Mutating a nanobody against small acid-soluble spore protein H

The target was small acid-soluble spore protein H (minor) from Alicyclobacillaceae, or possibly one domain of it: MSTESKLREVTDSGQTVNITLSNNKPHLSDGEGVQVVTGRIVSTNSPDVVQVQQTDGAPVPVPVSRILIIE

The starting binder was a nanobody (VHH), numbered here sequentially along its chain: QVQLVESGGGLVQPGGSLRLSCAASGFTFSSYTMGWFRQDPGKEREFVAALSRSGSTAAYADSVKGRFTISRDNAKNTLYLQMNNPKPEDTAVYYCARLNPGGYLREDDPNNYWGQGTQVTVSS

Computed backbone of the complex, before any changes:
């Protein structure tokens, strides 16, 4: 299943997912080039970015091209 | 307390194979995305592979795709890295990591936990 298909599936269901993504922030340590965000994916105006409503935090925009794993 | 202990490193010939293990304790292993990273002396630590909590979905750095396989056994609290067809450029200290959740736009770094590492040397 492609990332795009998985995104559509979990967005439609409204389930909470655990997303692993690449991090492009240059100030993180070398091992911090990968981040995990846990939350519900909500629809956006753009196919290139999804909003993730974190379980214990504010919504964050996640570029689809940065997503490595959706579970 | 969280502990991650890597093992299985050593000397391997190009084209051979080696399996690394990471024994986890002090936390609910199956609740965390896990990863392998590596570091050459004098260089920045680099991403190798990550594995979902269930073990069903993996991501790899381009340099290891098709050669390395990450896996886990949640009943044994153990993460693995199977290294097939290693190359001299794979020589590094390999680290097991527990990847803590953090917001993509957060100003603070996620506080990931790291093992002490295991040396892999691929002869040239």
């Amino acid at each position: 299943m492609s990332t795009e298909s998985k995104l559509r599936e979990v967005t439609d269901s409204g389930q909470t997912v655990n997303i692993t993504l690449s991090n492009n922030k240059p100030h993180l340590s070398d091992g911090e080039g990968v981040q995990v965000v846990t939350g519900r994916i909500v629809s956006t105006n753009s196919p290139d970015v999804v909003q993730v409503q974190q379980t214990d935090g504010a919504p964050v925009p996640v570029p689809v091209s940065r997503i490595l794993i959706i579970e | 307390q969280v502990q991650l202990v890597e093992s299985g490193g050593g000397l391997v010939q190009p084209g051979g194979s080696l399996r690394l293990s990471c024994a986890a304790s002090g936390f609910t292993f199956s609740s965390y995305t896990m990863g392998w990273f590596r570091q050459d002396p004098g260089k920045e630590r680099e991403f190798v592979a990550a594995l979902s909590r269930s073990g069903s979905t993996a991501a790899y750095a381009d340099s290891v795709k098709g050669r390395f396989t990450i896996s886990r056994d949640n009943a044994k609290n153990t993460l693995y890295l199977q290294m097939n067809n290693p190359k001299p450029e794979d020589t590094a200290v390999y680290y097991c990591a527990r990847l803590n959740p953090g917001g993509y736009l957060r100003e603070d770094d996620p506080n990931n936990y790291w093992g002490q590492g295991t040396q892999v040397t691929v002869s040239s």

Every structure and binding outcome below was computed, not measured.

The site centered on the target's V34–T38 strand, flanked by N18, L68, I69 and E71 on one side and by L21, Q54 and V60 on the other. At the start, the binder's CDR2 gathered around target E71, CDR1 reached target N18, and CDR3 ran along target V36. Framework residues F37 and F47 rested on target V34.

Step 1. Following T33I/S52P, the complex showed severely impaired predicted binding. In CDR1, T33 had hydrogen-bonded to target N18 and rested on V36, while S52 in CDR2 had hydrogen-bonded to target E71. Neither isoleucine nor proline has a hydroxyl to make such bonds, which may explain why no reliable complex could be modelled. The starting design was kept.

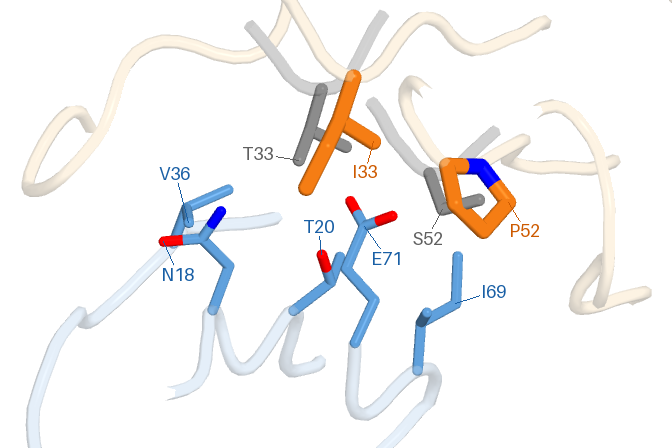
T33I/S52P near target N18, V36 and E71, with old side chains in gray, new ones in orange and target residues in blue. In every panel, a dashed line is a polar contact in that particular model; the description keeps to bonds found in a majority of the models.

Step 2. A59G/L99I/P101T amounted to a downgrade in predicted binding. In CDR3, I99 sat more closely against target V34 and V36 than leucine had, and T101 kept the contact with V36. In CDR2, however, losing the methyl group of A59 nearly broke contact with target L68 and I69. Binder S52 and S54 also lost hydrogen bonds to target E71, so a looser CDR2 may have outweighed the closer CDR3 packing.

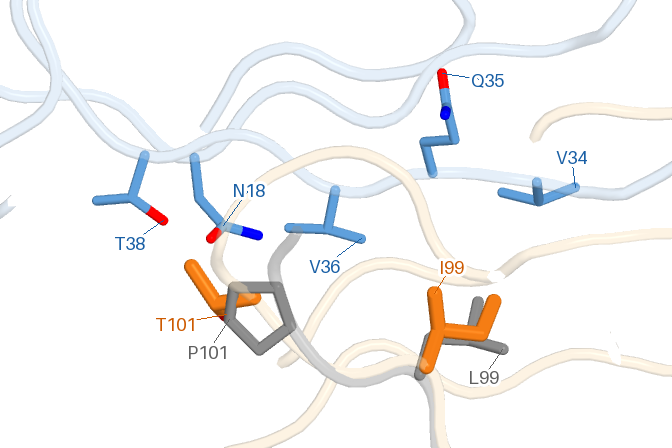
L99I/P101T beside target V34, Q35 and V36.

Step 3. Given R53S/N100D/Y104R, predicted binding dropped sharply. R53 in CDR2 had formed a salt bridge with target E71 and lain against N18, and serine is too short and uncharged to do the same. In CDR3, N100 had only grazed target V36, while Y104 had leaned on target L21 and P63, a nonpolar surface unlikely to welcome a charge. The variant found no dependable pose, leaving the cause uncertain.

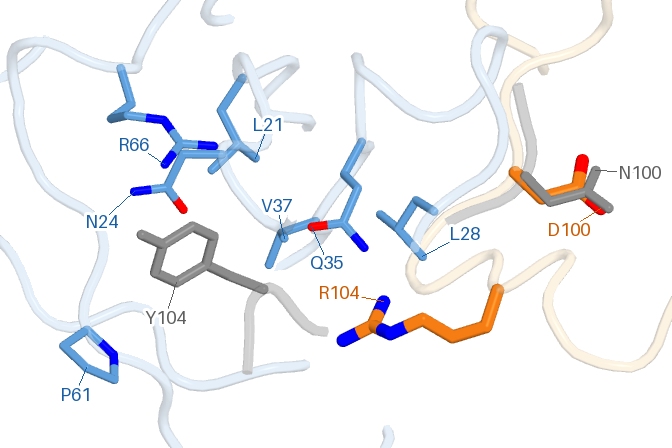
Y104R/N100D overlaid on the earlier design's pose, near target L21, Q35 and V37.

Step 4. For T33N/Y104F/D109Y, the computed call was much worse. Asparagine can hydrogen-bond, but lacks the methyl group that may have helped T33 fit against target V36. In CDR3, F104 kept the ring without its hydroxyl, and Y109 added bulk where aspartate had just brushed target L28. The complex could not be placed with confidence, so the new contacts were unknown.

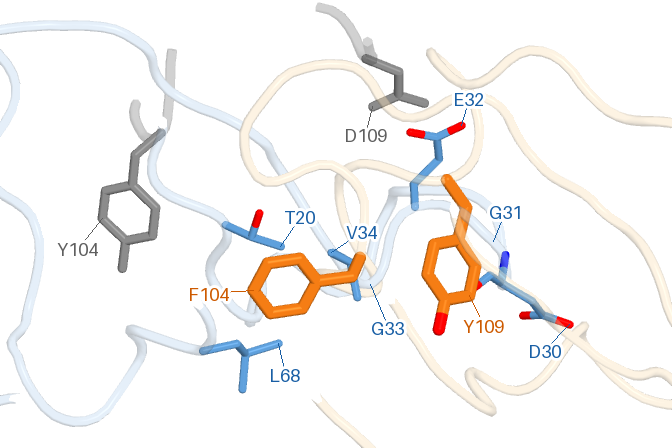
Y104F/D109Y overlaid on the earlier design's pose, near target D30, E32 and V34.

Step 5. The mutant G55S/P101I/N112D was classified as strongly affinity-reducing in the prediction, with no trustworthy pose. G55 in CDR2 had sat at the fringe of target E71, and P101 had rested on target V36. Replacing either could have reshaped its loop. N112 in CDR3 had hydrogen-bonded to target E32, which an aspartate would probably repel.

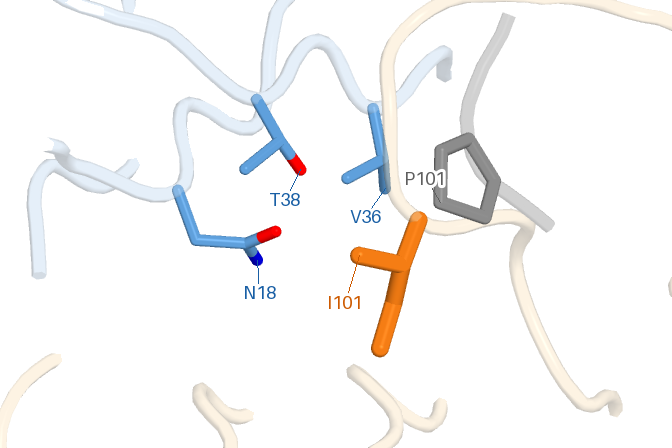
P101I overlaid on the earlier design's pose, near target N18, V36 and T38.

Step 6. Modelled engagement of the target by the G103D/Y104I/N112Y variant intensified greatly. Where G103 had made little contact, D103 hydrogen-bonded to target Q54 and lay against G57. I104 settled among target L21, Q35, V37 and V60 and made a backbone hydrogen bond to Q54, suggesting that a compact branched chain suited this largely nonpolar patch. Y112 traded the bond to target E32 for packing on V34 and a hydrogen bond to its backbone. Binder L105 also reached target V60, while framework W114 left target G31. No single mutation could be credited, and all three were carried forward in the best design so far.

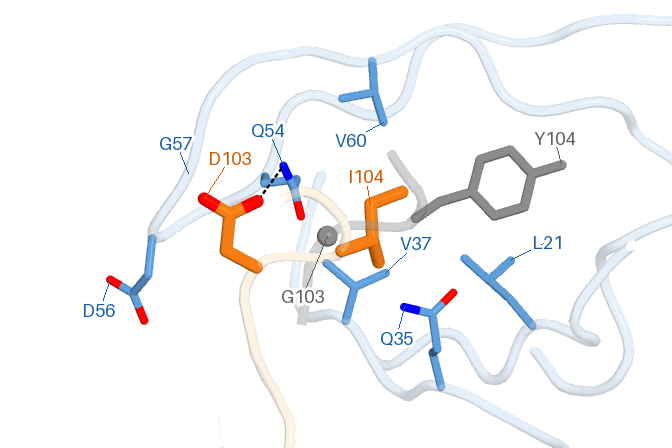
Y104I/G103D among target L21, Q35, V37, Q54 and V60.

Step 7. Following L51F/G102L, predicted binding was greatly impaired relative to the step 6 design. Position 51 in CDR2 remained marginal to target I69, and L102 preserved glycine's backbone hydrogen bond with target V36. Yet the binder shifted, gaining framework contacts with target E32, V34 and L68. Binder D103 lost target Q54, I104 lost target L21, and T33 slipped off target V36. The added bulk may have pushed CDR3 out of position.

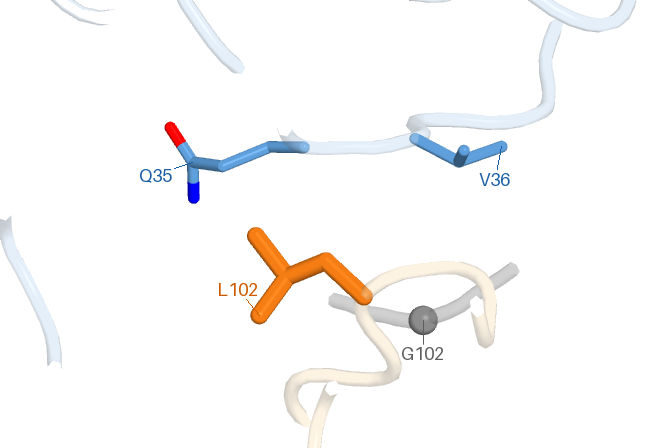
G102L beside target Q35 and V36.

Step 8. R53S/Y112G was a major downgrade to expected binding, and no credible pose emerged. Serine removed the charge that had paired with target E71, while glycine removed the ring and hydroxyl that had engaged target V34. The binder had probably lost a hold on separate parts of the site at once.

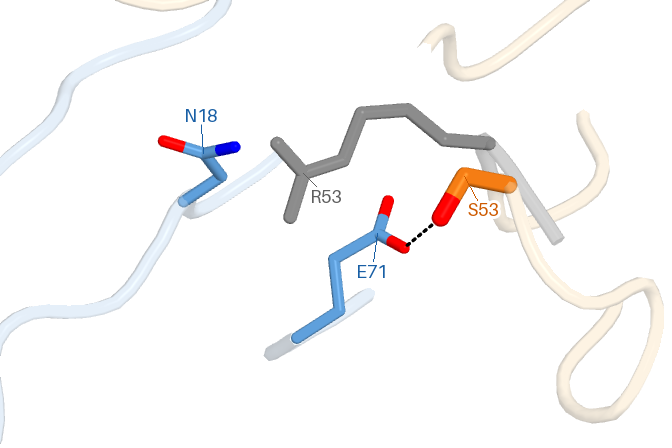
R53S beside target N18 and E71.

Step 9. With R53K/A59Y/Y112Q, modelled binding fell. K53 still lay against target N18 and E71 but formed no salt bridge, hinting that arginine's broad guanidinium group mattered as well as its charge. Y59 retained target L68 and I69 and reached V34, whereas Q112 had no stable partner. New packing of binder P101 on target V37 and binder I104 on target V52 did not make up the difference.

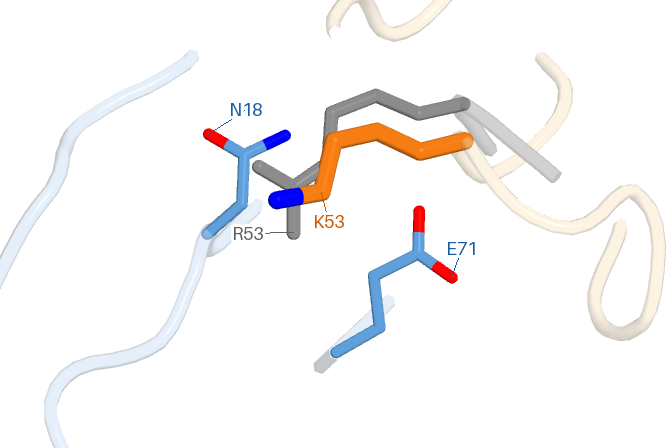
R53K beside target N18 and E71.

Step 10. For A59T/D103E/Y112R, the predicted verdict was far worse. T59 kept target L68 but lost I69. E103, only a methylene longer than aspartate, no longer bonded to target Q54 and merely skimmed Q35 and V36. R112 made no lasting contact in place of tyrosine's hold on target V34. Preserving the charge at 103 apparently did not guarantee the interaction, though the neighboring changes may have contributed.

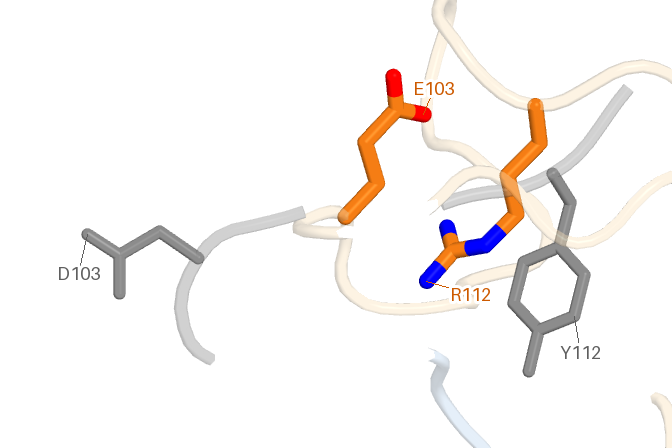
D103E/Y112R with the old binder overlaid on the new pose, and no target residue near enough to be drawn.

Step 11. The T33N/L105V mutant was classed as sharply reducing computed affinity. Asparagine again replaced the threonine that had contacted target N18 and V36, and valine shortened a CDR3 side chain that had rested on target V60. As in step 4, no reliable pose resulted. That cast suspicion on the shared T33N, although it was never tested alone.

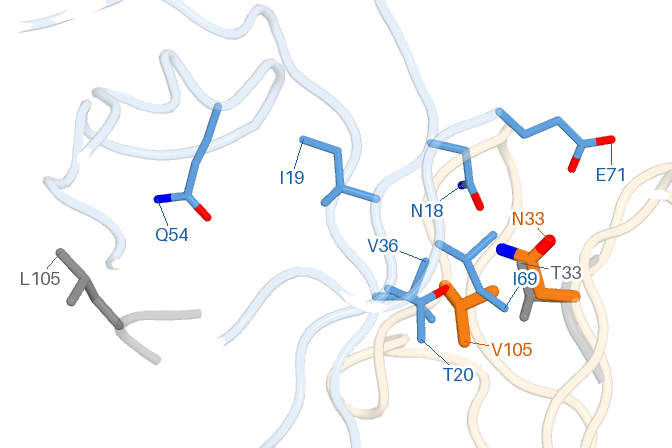
T33N/L105V overlaid on the earlier design's pose, near target N18, V36 and Q54.

Step 12. For the A59E/P101Y/G102L variant, predicted engagement waned steeply, and its position on the target was unresolved. Glutamate introduced a charge where alanine had met the nonpolar target residues L68 and I69. Tyrosine and leucine replaced the compact proline–glycine pair that had followed target V36, and may have crowded the loop against that strand.

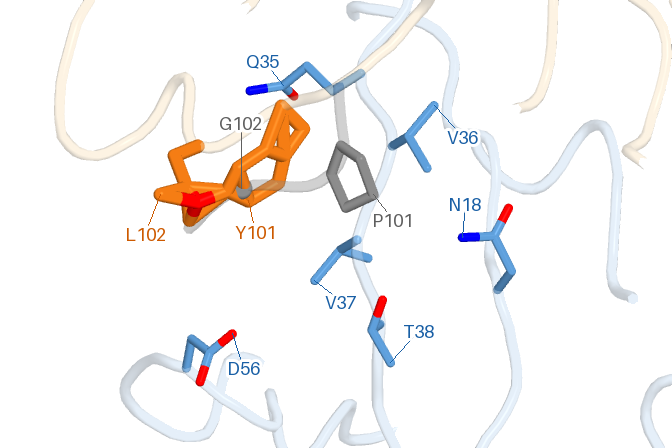
P101Y/G102L overlaid on the earlier design's pose, near target Q35, V36 and V37.

Step 13. Following S54L/A59K/D103I, the complex showed weaker computed binding. L54 in CDR2 lost serine's hydrogen bonds to target E71. K59 stayed against target L68 and I69 and bonded to T3. I103 exchanged target Q54 for a backbone hydrogen bond to Q35 and contact with D56. Binder T33 also abandoned target N18 and V36 for E71. The new bonds seemed to be poor substitutes for the old polar network.

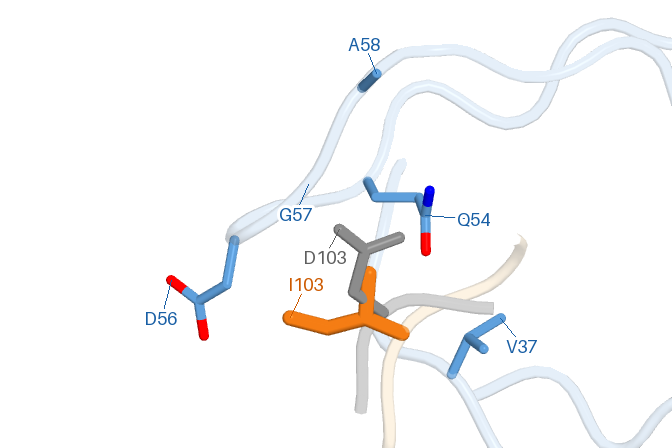
D103I near target Q54, D56 and G57.

Step 14. G102M/Y112H was a downgrade to modelled binding, even though both positions kept their contacts. H112 engaged target V34 as tyrosine had, and M102 retained the backbone bond with target V36 while reaching V60. The losses lay next door: binder D103 and I104 lost their hydrogen bonds to target Q54, and I104 left target L21. The resemblance to step 7 suggested that a large side chain at 102 displaced its neighbors.

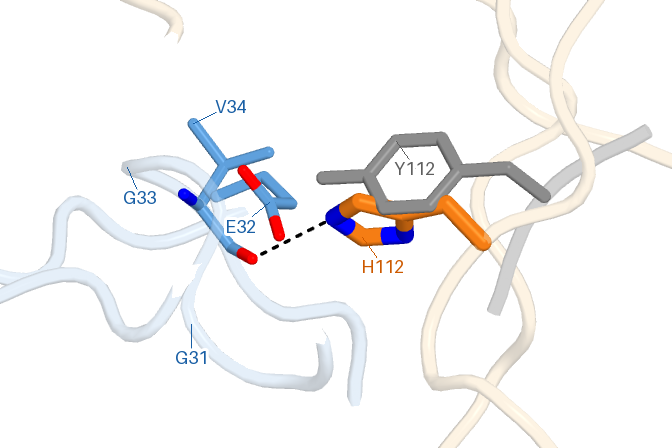
Y112H beside target E32, G33 and V34.

Step 15. Given R53S/T57F/D103G, expected binding dropped heavily, with no convincing complex to inspect. The mutations removed the side chains that had formed the salt bridge with target E71 and the hydrogen bond to target Q54. They also put a large ring in CDR2 where T57 had rested on target I69. Any of these could have contributed.

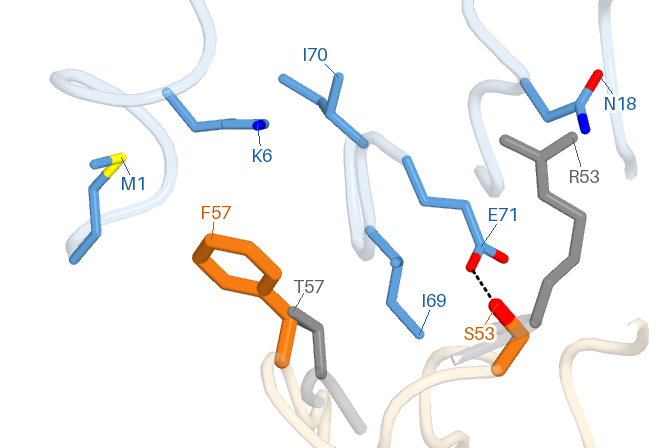
R53S/T57F overlaid on the earlier design's pose, near target N18, I69 and E71.

Step 16. For T57S/L105D, the computed call was better. Both positions gave up packing, with S57 only brushing target I69 and D105 only brushing target V60. Binder R53 sat less closely against target E71 but kept its salt bridge, while binder I104 gained contact with target V52. A better-seated I104 might have helped, but the contacts did not clearly explain the gain. Both mutations joined the best design so far.

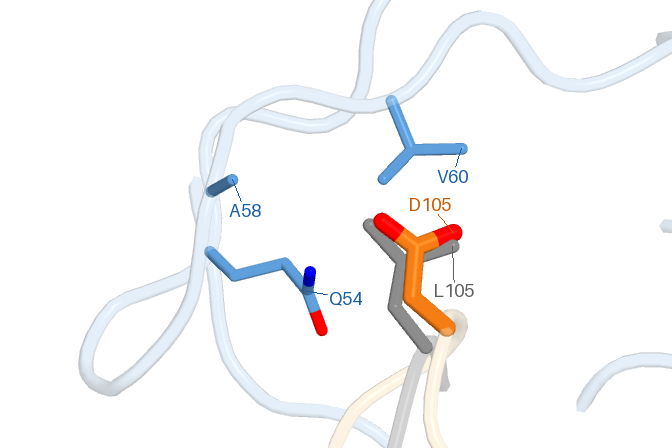
L105D near target Q54, A58 and V60.

Step 17. The mutant R53W/G102M was classified as greatly reducing predicted affinity relative to the step 16 design, and it gave no dependable pose. Tryptophan is large like arginine but cannot form a salt bridge with target E71. Methionine again added bulk beside target V36, where it may have unsettled CDR3 as in step 14.

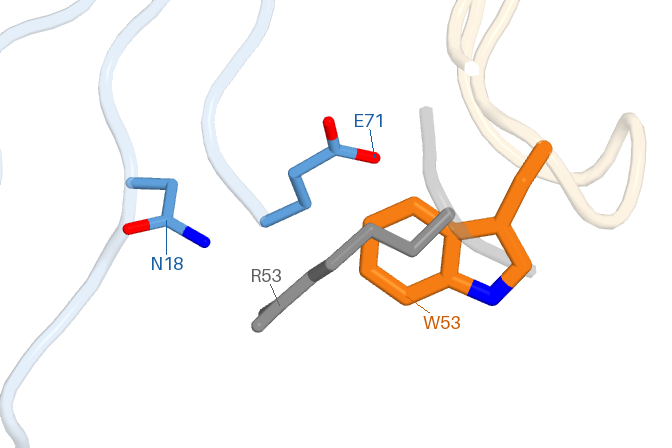
R53W beside target N18 and E71.

The best design overall came from step 16 and carried T57S/G103D/Y104I/L105D/N112Y. It had a confidently modelled interface and far better predicted binding than the start.

Its sequence was: QVQLVESGGGLVQPGGSLRLSCAASGFTFSSYTMGWFRQDPGKEREFVAALSRSGSSAAYADSVKGRFTISRDNAKNTLYLQMNNPKPEDTAVYYCARLNPGDIDREDDPNYYWGQGTQVTVSS

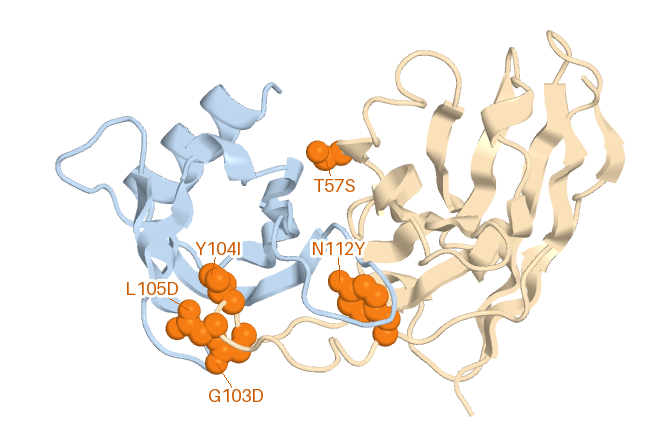
The whole final complex, with the target in pale blue, the binder in pale orange and side chains that differ from the start as orange spheres.

Because mutations always came in groups, the preferences at individual positions remained inferences. Around target N18 and E71, the predictions favored arginine at binder position 53, supported by the small hydroxyl-bearing T33, S52 and S54. Along the target's central strand, they favored a compact P101 and G102 against V36, with the backbone bond intact, and tyrosine at 112 to hydrogen-bond to the backbone of V34. Binder F47, A59 and L99 supplied nonpolar contact with target V34, L68/I69 and V36, respectively.

On the other flank, the predictions favored a short aspartate at binder position 103 to bond with target Q54, and isoleucine at 104 to fit among target L21, V37, V52 and V60. Close packing at binder positions 57 and 105 appeared dispensable. The changes to avoid, by these predictions, were replacing R53 or T33, adding bulk at 102, lengthening or removing the acid at 103, and giving up the ring at 112. Extra contacts did not pay when they came with the loss of the polar bonds to target E71 or Q54.